# Reading a nanobody's interface with a copper ion binding protein

The target is a copper ion binding protein from Actinomycetes, or possibly one domain of it. Its site combines a helix with a neighboring strand.

Target sequence: MMKNTPRTFVGTATFRVNNMSCGHCERALVQEISQVDGVDQVIVDLPNGTVTVVAARPVDRADIAAAVEEAGYALLP

Starting nanobody (VHH) sequence: EVQLLESGGGLVQPGGSLRLSCAASGRDLSGDDMAWFRQAPGKERELVSEILGSGGTTYADSVKGRFTISRDNSKNTLYLQMNSLKPEDTAVYYCNAFYASPTRVAAYWGQGTLVTVSS

In silico complex, binder last:
Amino acid sequence: MMKNTPRTFVGTATFRVNNMSCGHCERALVQEISQVDGVDQVIVDLPNGTVTVVAARPVDRADIAAAVEEAGYALLP
Amino acid sequence: EVQLLESGGGLVQPGGSLRLSCAASGRDLSGDDMAWFRQAPGKERELVSEILGSGGTTYADSVKGRFTISRDNSKNTLYLQMNSLKPEDTAVYYCNAFYASPTRVAAYWGQGTLVTVSS
Repeated sequence: MMKNTPRTFVGTATFRVNNMSCGHCERALVQEISQVDGVDQVIVDLPNGTVTVVAARPVDRADIAAAVEEAGYALLP
Repeated sequence: EVQLLESGGGLVQPGGSLRLSCAASGRDLSGDDMAWFRQAPGKERELVSEILGSGGTTYADSVKGRFTISRDNSKNTLYLQMNSLKPEDTAVYYCNAFYASPTRVAAYWGQGTLVTVSS
């Protein structure tokens, strides 16, 4: 089980994502995450395979996971 | 660090005009792709218009011929001129900036400005 990770977050959270390849390929990922209510910024670090999300209001981590899946990617544990 | 602040929304009659502004701060965004999105109640946020860092523009079919996107890089500001407004244009309008490089992709959003088109 995941230890002590709240379901929702405000402020900054970083997620690991599989199969990141290039900046232009990741536009759909950024667009899908941006549609989650409460998200102000989405920052992808391609060498490290991470997405940092900045939330102005509470955001459900499950909604981030769904957005990542809609874009054709998957969160890593 | 990057902040986007929209203004210019309000209540307007059908057929009227509004000009939206998005003041950017934190860095020079002249190289970023910038865009206006809108979201009506109960609907997903949709792209209205985009202006690329290289200068190219695109428009959603529903706004072509009525809306004009522009930017003033000396003021770090994005504009949307909205003419011939219709009730279906009612939405919160959001400013967006998009940055991409071989190592980093980022999207930034403003808080939005409400446009209401109603008699």

Numbering runs sequentially along each chain and follows no antibody scheme. The target's helix presents Glu26, Arg27, Val30, Gln31 and Ser34, and its strand runs from Asp40 to Asp45, followed by Leu46 and Pro47. The binder meets them mainly through its CDR3 loop.

All structures and effects here come from computational predictions of the interface, and none is measured. Each variant makes one substitution in the current lead, the best binder design so far.

## 1. Phenylalanine 98 to leucine

Phe98 in CDR3 rests against the target's Arg27 and Val30. Will leucine let the binder engage the target more strongly?

No, predicted engagement is far weaker. The variant cannot be placed reliably, so its contacts are unknown. Leucine may be unable to replace the ring's broad, flat surface against the helix.

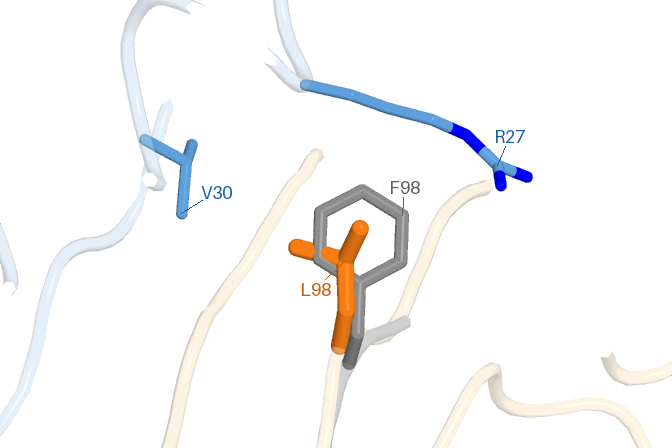
Phenylalanine 98 (gray) to leucine (orange), with the target's Arg27 and Val30 in blue. Here and below, any dashes link polar atoms that lie close in one sampled model; the text goes by what most predictions agree on, which may be fewer bonds.

## 2. Phenylalanine 98 to valine

With valine replacing that same ring beside the target's Arg27 and Val30, does the binder still hold on as well?

No, it is predicted to hold on less well. Val98 makes no lasting contact, probably because it is too short. The binder's Glu50 also loses its salt bridge to target Arg27, and its Val105 stops packing against target Val44.

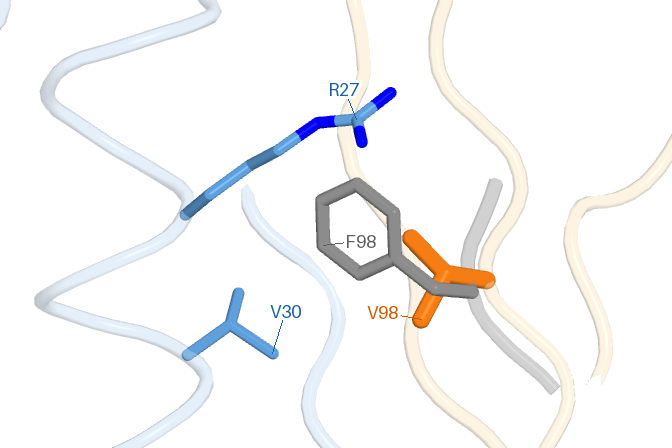
Phenylalanine 98 to valine, beside target Arg27 and Val30.

## 3. Tyrosine 108 to phenylalanine

Tyr108 in CDR3 lies against the target's Gln41. Does phenylalanine help, hurt or make no difference?

It hurts predicted binding, and no dependable arrangement emerges. Only the hydroxyl is removed, which suggests that a polar tip is useful here, although no hydrogen bond partner is evident.

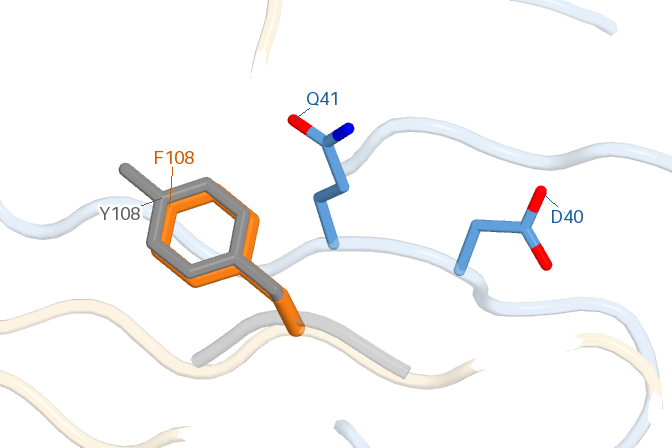
Tyrosine 108 to phenylalanine, beside target Asp40 and Gln41.

## 4. Alanine 106 to glycine

Ala106 in CDR3 touches Ile43 on the target's strand. Is binding worse or better with glycine?

It is predicted to be far worse, with the binder's placement uncertain. Losing the methyl group plausibly removes a nonpolar contact and loosens a backbone segment that pairs with the strand.

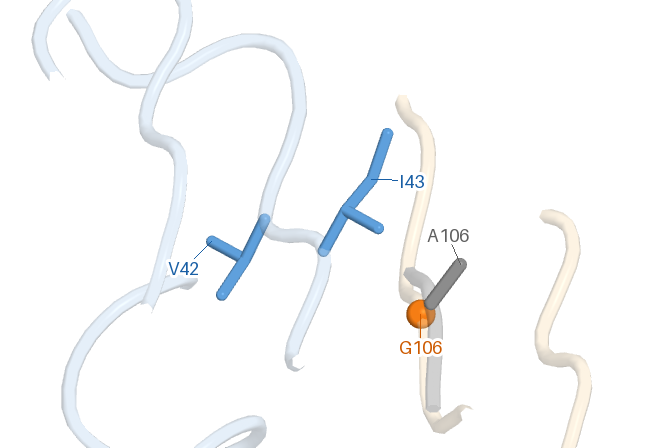
Alanine 106 to glycine, beside target Val42 and Ile43.

## 5. Serine 101 to glycine

Ser101 in CDR3 only grazes the target's Gly23 and Leu46. Is the glycine variant a stronger binder?

No, it is predicted to bind about as well, and it is not kept. Gly101 still brushes Leu46. The binder's Val105 trades packing against target Gly23 and Val44 for Glu26, and its Glu50 loses the salt bridge. The serine side chain apparently contributes little directly.

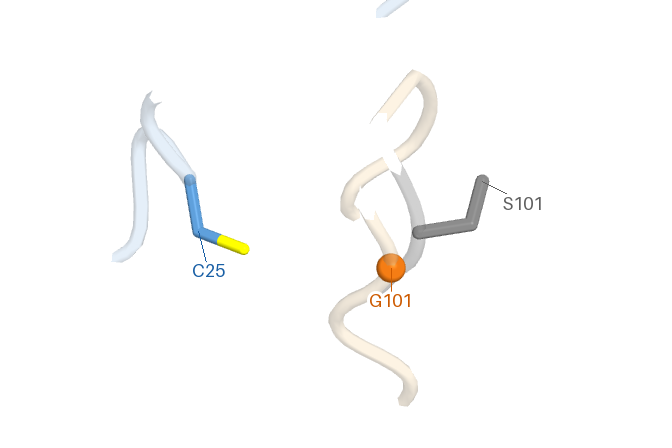
Serine 101 to glycine, near target Cys25.

## 6. Valine 105 to phenylalanine

Val105 in CDR3 nestles among the target's Gly23, Val30 and Val44, sharing a backbone hydrogen bond with Val44. If the binder carried phenylalanine here, would binding get stronger?

No, it is expected to weaken instead. The modelled complex is too uncertain to show contacts, but a rigid ring may be too bulky for the space between helix and strand.

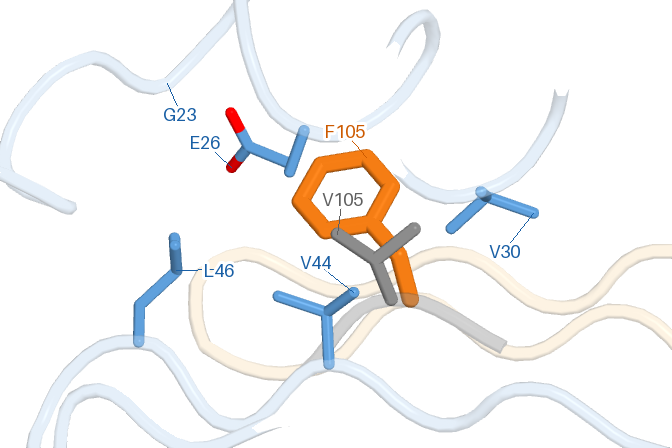
Valine 105 to phenylalanine, among target Gly23, Glu26, Val30, Val44 and Leu46.

## 7. Alanine 100 to tyrosine

Ala100 in CDR3 scarcely reaches the target's Gly23. Will tyrosine let the binder engage more strongly?

No, computed engagement is weaker. Despite its size, Tyr100 finds no consistent partner on the target. The contacts do not explain the decline, though the ring might disturb the loop's shape.

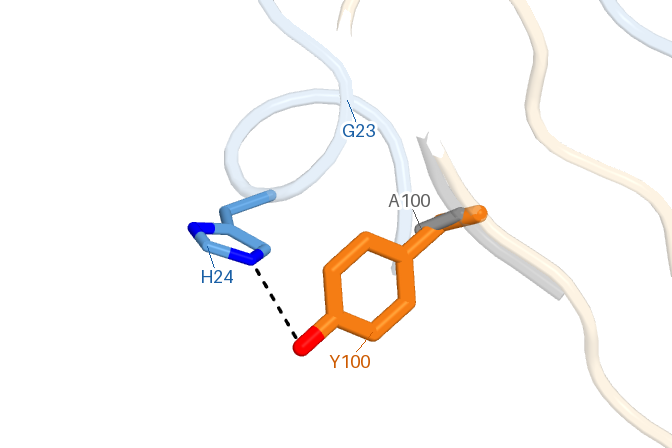
Alanine 100 to tyrosine, near target Gly23 and His24.

## 8. Serine 101 to alanine

The binder's Ser101 skims the target's Gly23 and Leu46. Does the alanine variant still hold on as well?

No, its predicted hold is weaker, and its position on the target is unresolved. Since glycine is tolerated, the missing hydroxyl cannot be the whole reason. Perhaps this part of the loop prefers residues that readily form turns.

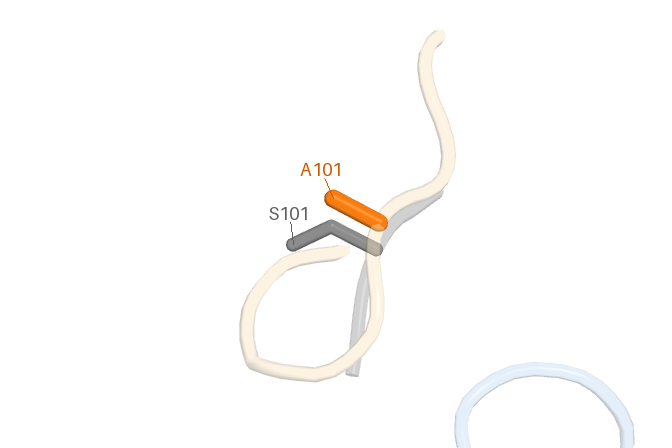
Serine 101 to alanine, with no target residue close enough to draw.

## 9. Serine 101 to isoleucine

Isoleucine offers more nonpolar surface where the binder's Ser101 lightly meets target Gly23 and Leu46. Is it helpful, harmful or neutral?

It is harmful in the prediction, which yields no trustworthy contacts. Like alanine, isoleucine may suit an exposed turn less well than serine or glycine does.

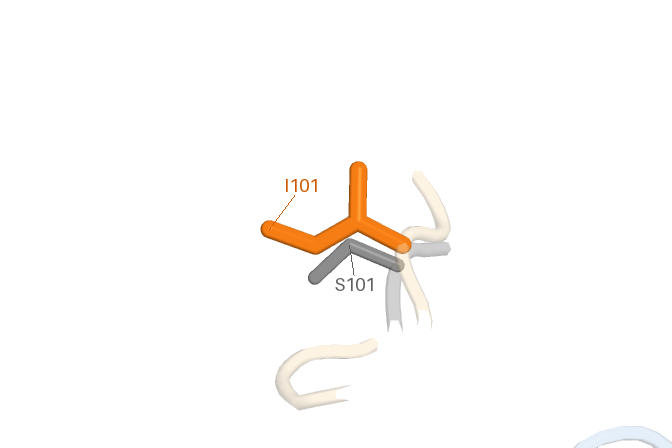
Serine 101 to isoleucine, with no target residue within drawing range.

## 10. Threonine 103 to alanine

Thr103 in CDR3 leans on the target's Pro47 and shares a backbone hydrogen bond with its Leu46. Is binding worse or better with alanine?

Modelled binding is far worse, and no clear arrangement is found. Alanine could still make the backbone bond, so the loss probably reflects the packing or backbone shaping supplied by threonine's branched side chain.

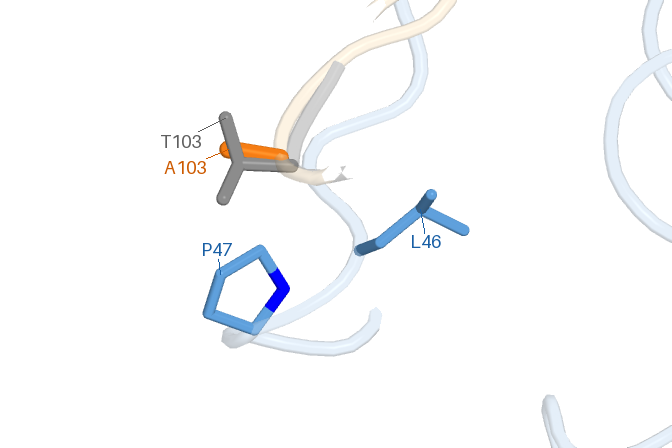
Threonine 103 to alanine, beside target Leu46 and Pro47.

## 11. Alanine 107 to methionine

Ala107 in CDR3 meets the target only through a backbone hydrogen bond with Val42. Is the methionine variant a stronger binder?

Yes, it is predicted to be stronger, and it becomes the current lead. Met107 keeps that bond and reaches the target's Val30, Gln31 and Ser34, so its long, flexible side chain probably fills unused space along the helix. Elsewhere, binder Val105 gains contact with target Glu26 and binder Gln111 hydrogen bonds to target Asp40, while binder Trp109 stops packing against Asp40.

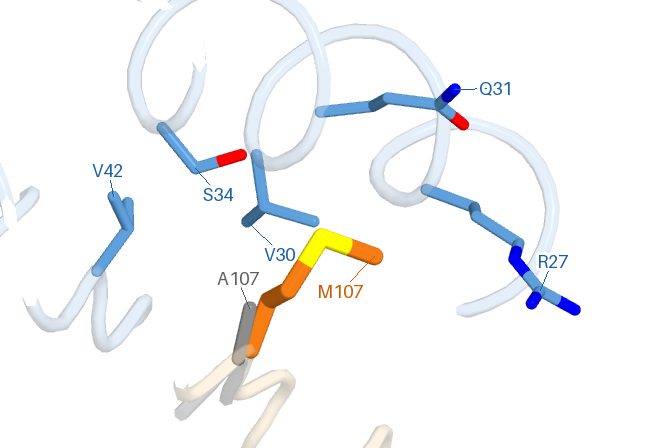
Alanine 107 to methionine, among target Arg27, Val30, Gln31, Ser34 and Val42.

## 12. Valine 105 to leucine

The binder's Val105 now touches the target's Gly23, Glu26, Val30 and Val44. If it became leucine, would binding get stronger?

No, predicted binding stays about the same, so valine remains. Leu105 keeps the backbone bond and all those partners except Gly23, while binder Phe98 loses contact with target Val30. The space seems to accept a somewhat larger aliphatic group more readily than a ring.

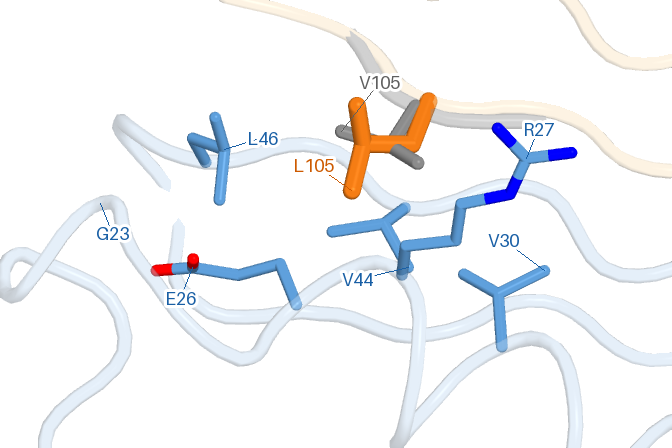
Valine 105 to leucine, among target Gly23, Glu26, Val30 and Val44.

## 13. Alanine 106 to serine

The binder's Ala106 still sits against target Ile43. Will serine let it engage more strongly?

No, modelled engagement is weaker. Ser106 retains the contact, but binder Val105 loses target Glu26. A polar hydroxyl is probably a poor match for isoleucine's hydrocarbon surface.

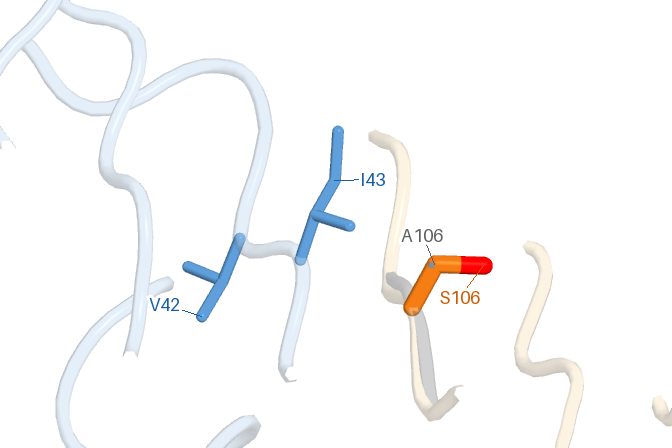
Alanine 106 to serine, beside target Val42 and Ile43.

## 14. Alanine 106 to phenylalanine

With a large nonpolar ring replacing the methyl group that meets target Ile43, does the binder hold on as well?

No, it is expected to hold on less well. Phe106 touches Ile43, but the binder's Phe98, Arg104 and Val105 lose target Val30, Ile43 and Glu26, respectively. The ring may displace its neighbors. Together with glycine and serine, this suggests a need for a small nonpolar side chain.

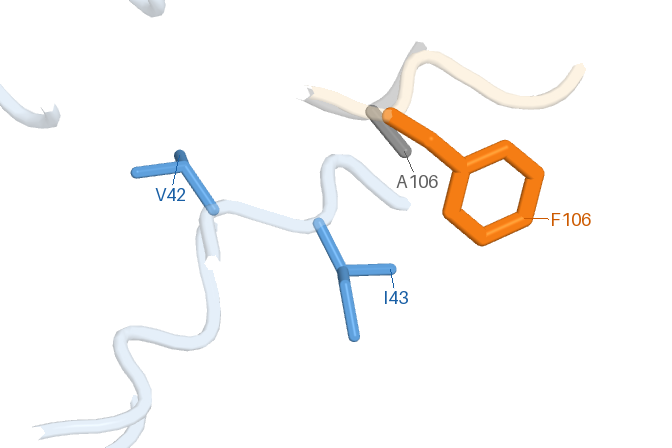
Alanine 106 to phenylalanine, beside target Val42 and Ile43.

## 15. Glutamate 50 to aspartate

Glu50 in CDR2 forms a salt bridge with the target's Arg27. Does aspartate help, hurt or make no difference?

It makes little predicted difference and is not carried forward. The shorter Asp50 has no persistent target contact, while binder Tyr108 gains one with target Ile43. Either the bridge matters little or the new packing offsets its loss.

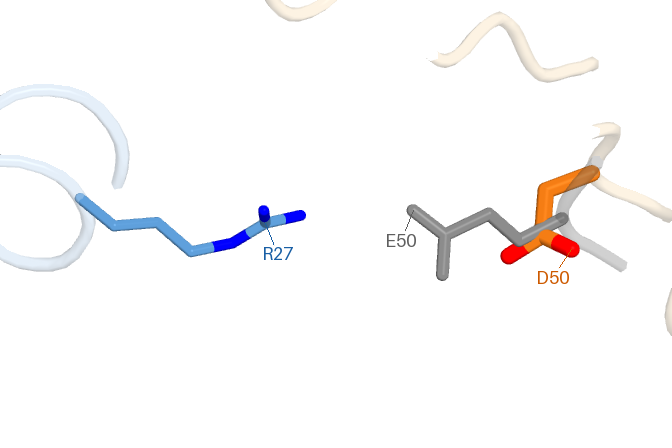
Glutamate 50 to aspartate, near target Arg27.

## 16. Leucine 29 to phenylalanine

Leu29 in CDR1 has no regular contact with the target. Is binding worse or better with phenylalanine?

Predicted binding is better, and this variant becomes the current lead. Phe29 also stays clear of the target, but the binder's Tyr108 and Trp109 gain packing against target Ile43 and Asp40, respectively. The effect appears indirect, perhaps through packing within the nanobody that positions CDR3.

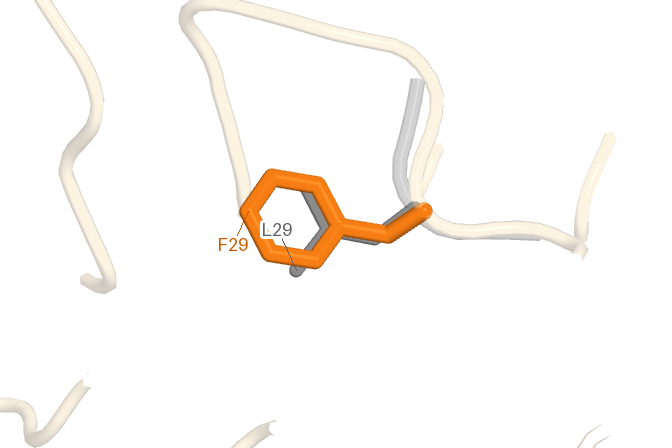
Leucine 29 to phenylalanine, with no target residue near enough to show.

## 17. Threonine 103 to isoleucine

The binder's Thr103 still bonds to the backbone of target Leu46 and rests on Pro47. Is the isoleucine variant a stronger binder?

No, it is computed to bind about as well, so threonine stays. Ile103 preserves both interactions, although binder Met107 loses target Ser34. Given alanine's large predicted cost, a branched shape seems to matter more than the hydroxyl.

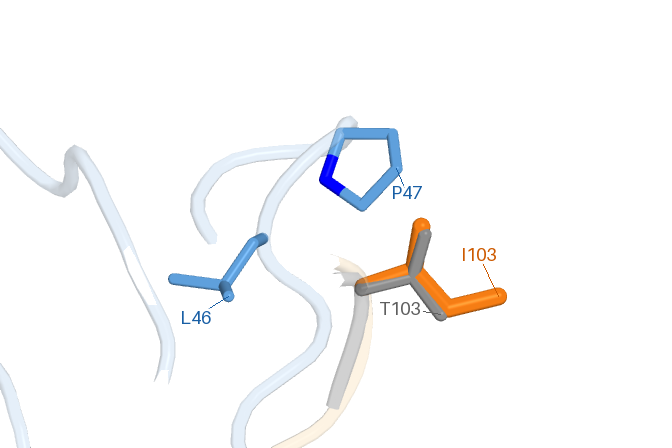
Threonine 103 to isoleucine, beside target Leu46 and Pro47.

## What this target wants from a binder

The best design carries alanine 107 to methionine and leucine 29 to phenylalanine. It is predicted to bind far better than the starting nanobody, with moderate confidence in the modelled interface.

Final sequence: EVQLLESGGGLVQPGGSLRLSCAASGRDFSGDDMAWFRQAPGKERELVSEILGSGGTTYADSVKGRFTISRDNSKNTLYLQMNSLKPEDTAVYYCNAFYASPTRVAMYWGQGTLVTVSS

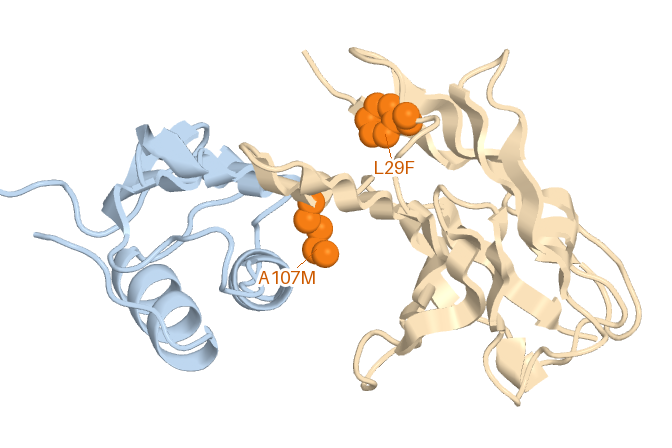
The final complex, with the target pale blue, the binder pale orange and its substituted side chains, Phe29 and Met107, as orange spheres.

The predictions favor a binder that pairs its backbone along the target's strand, with positions 103, 105, 107 and 109 bonding to target Leu46, Val44, Val42 and Asp40. Toward the helix, they favor an aromatic ring at binder position 98, valine or leucine at 105 and methionine's reach at 107, all gathered around target Val30.

Along the strand, they favor threonine or isoleucine at binder position 103, alanine at 106 and tyrosine at 108. Serine or glycine suits 101, and phenylalanine at 29 seems to lend indirect support. The starting salt bridges from binder Asp33 and Glu50 to target Arg27 look less important, since neither appears among the final contacts.

The predictions argue against shrinking the binder's side chains at 98 or 103, adding rings at 100 or 105, placing nonpolar side chains at 101, removing the hydroxyl at 108, or making 106 smaller, larger or more polar.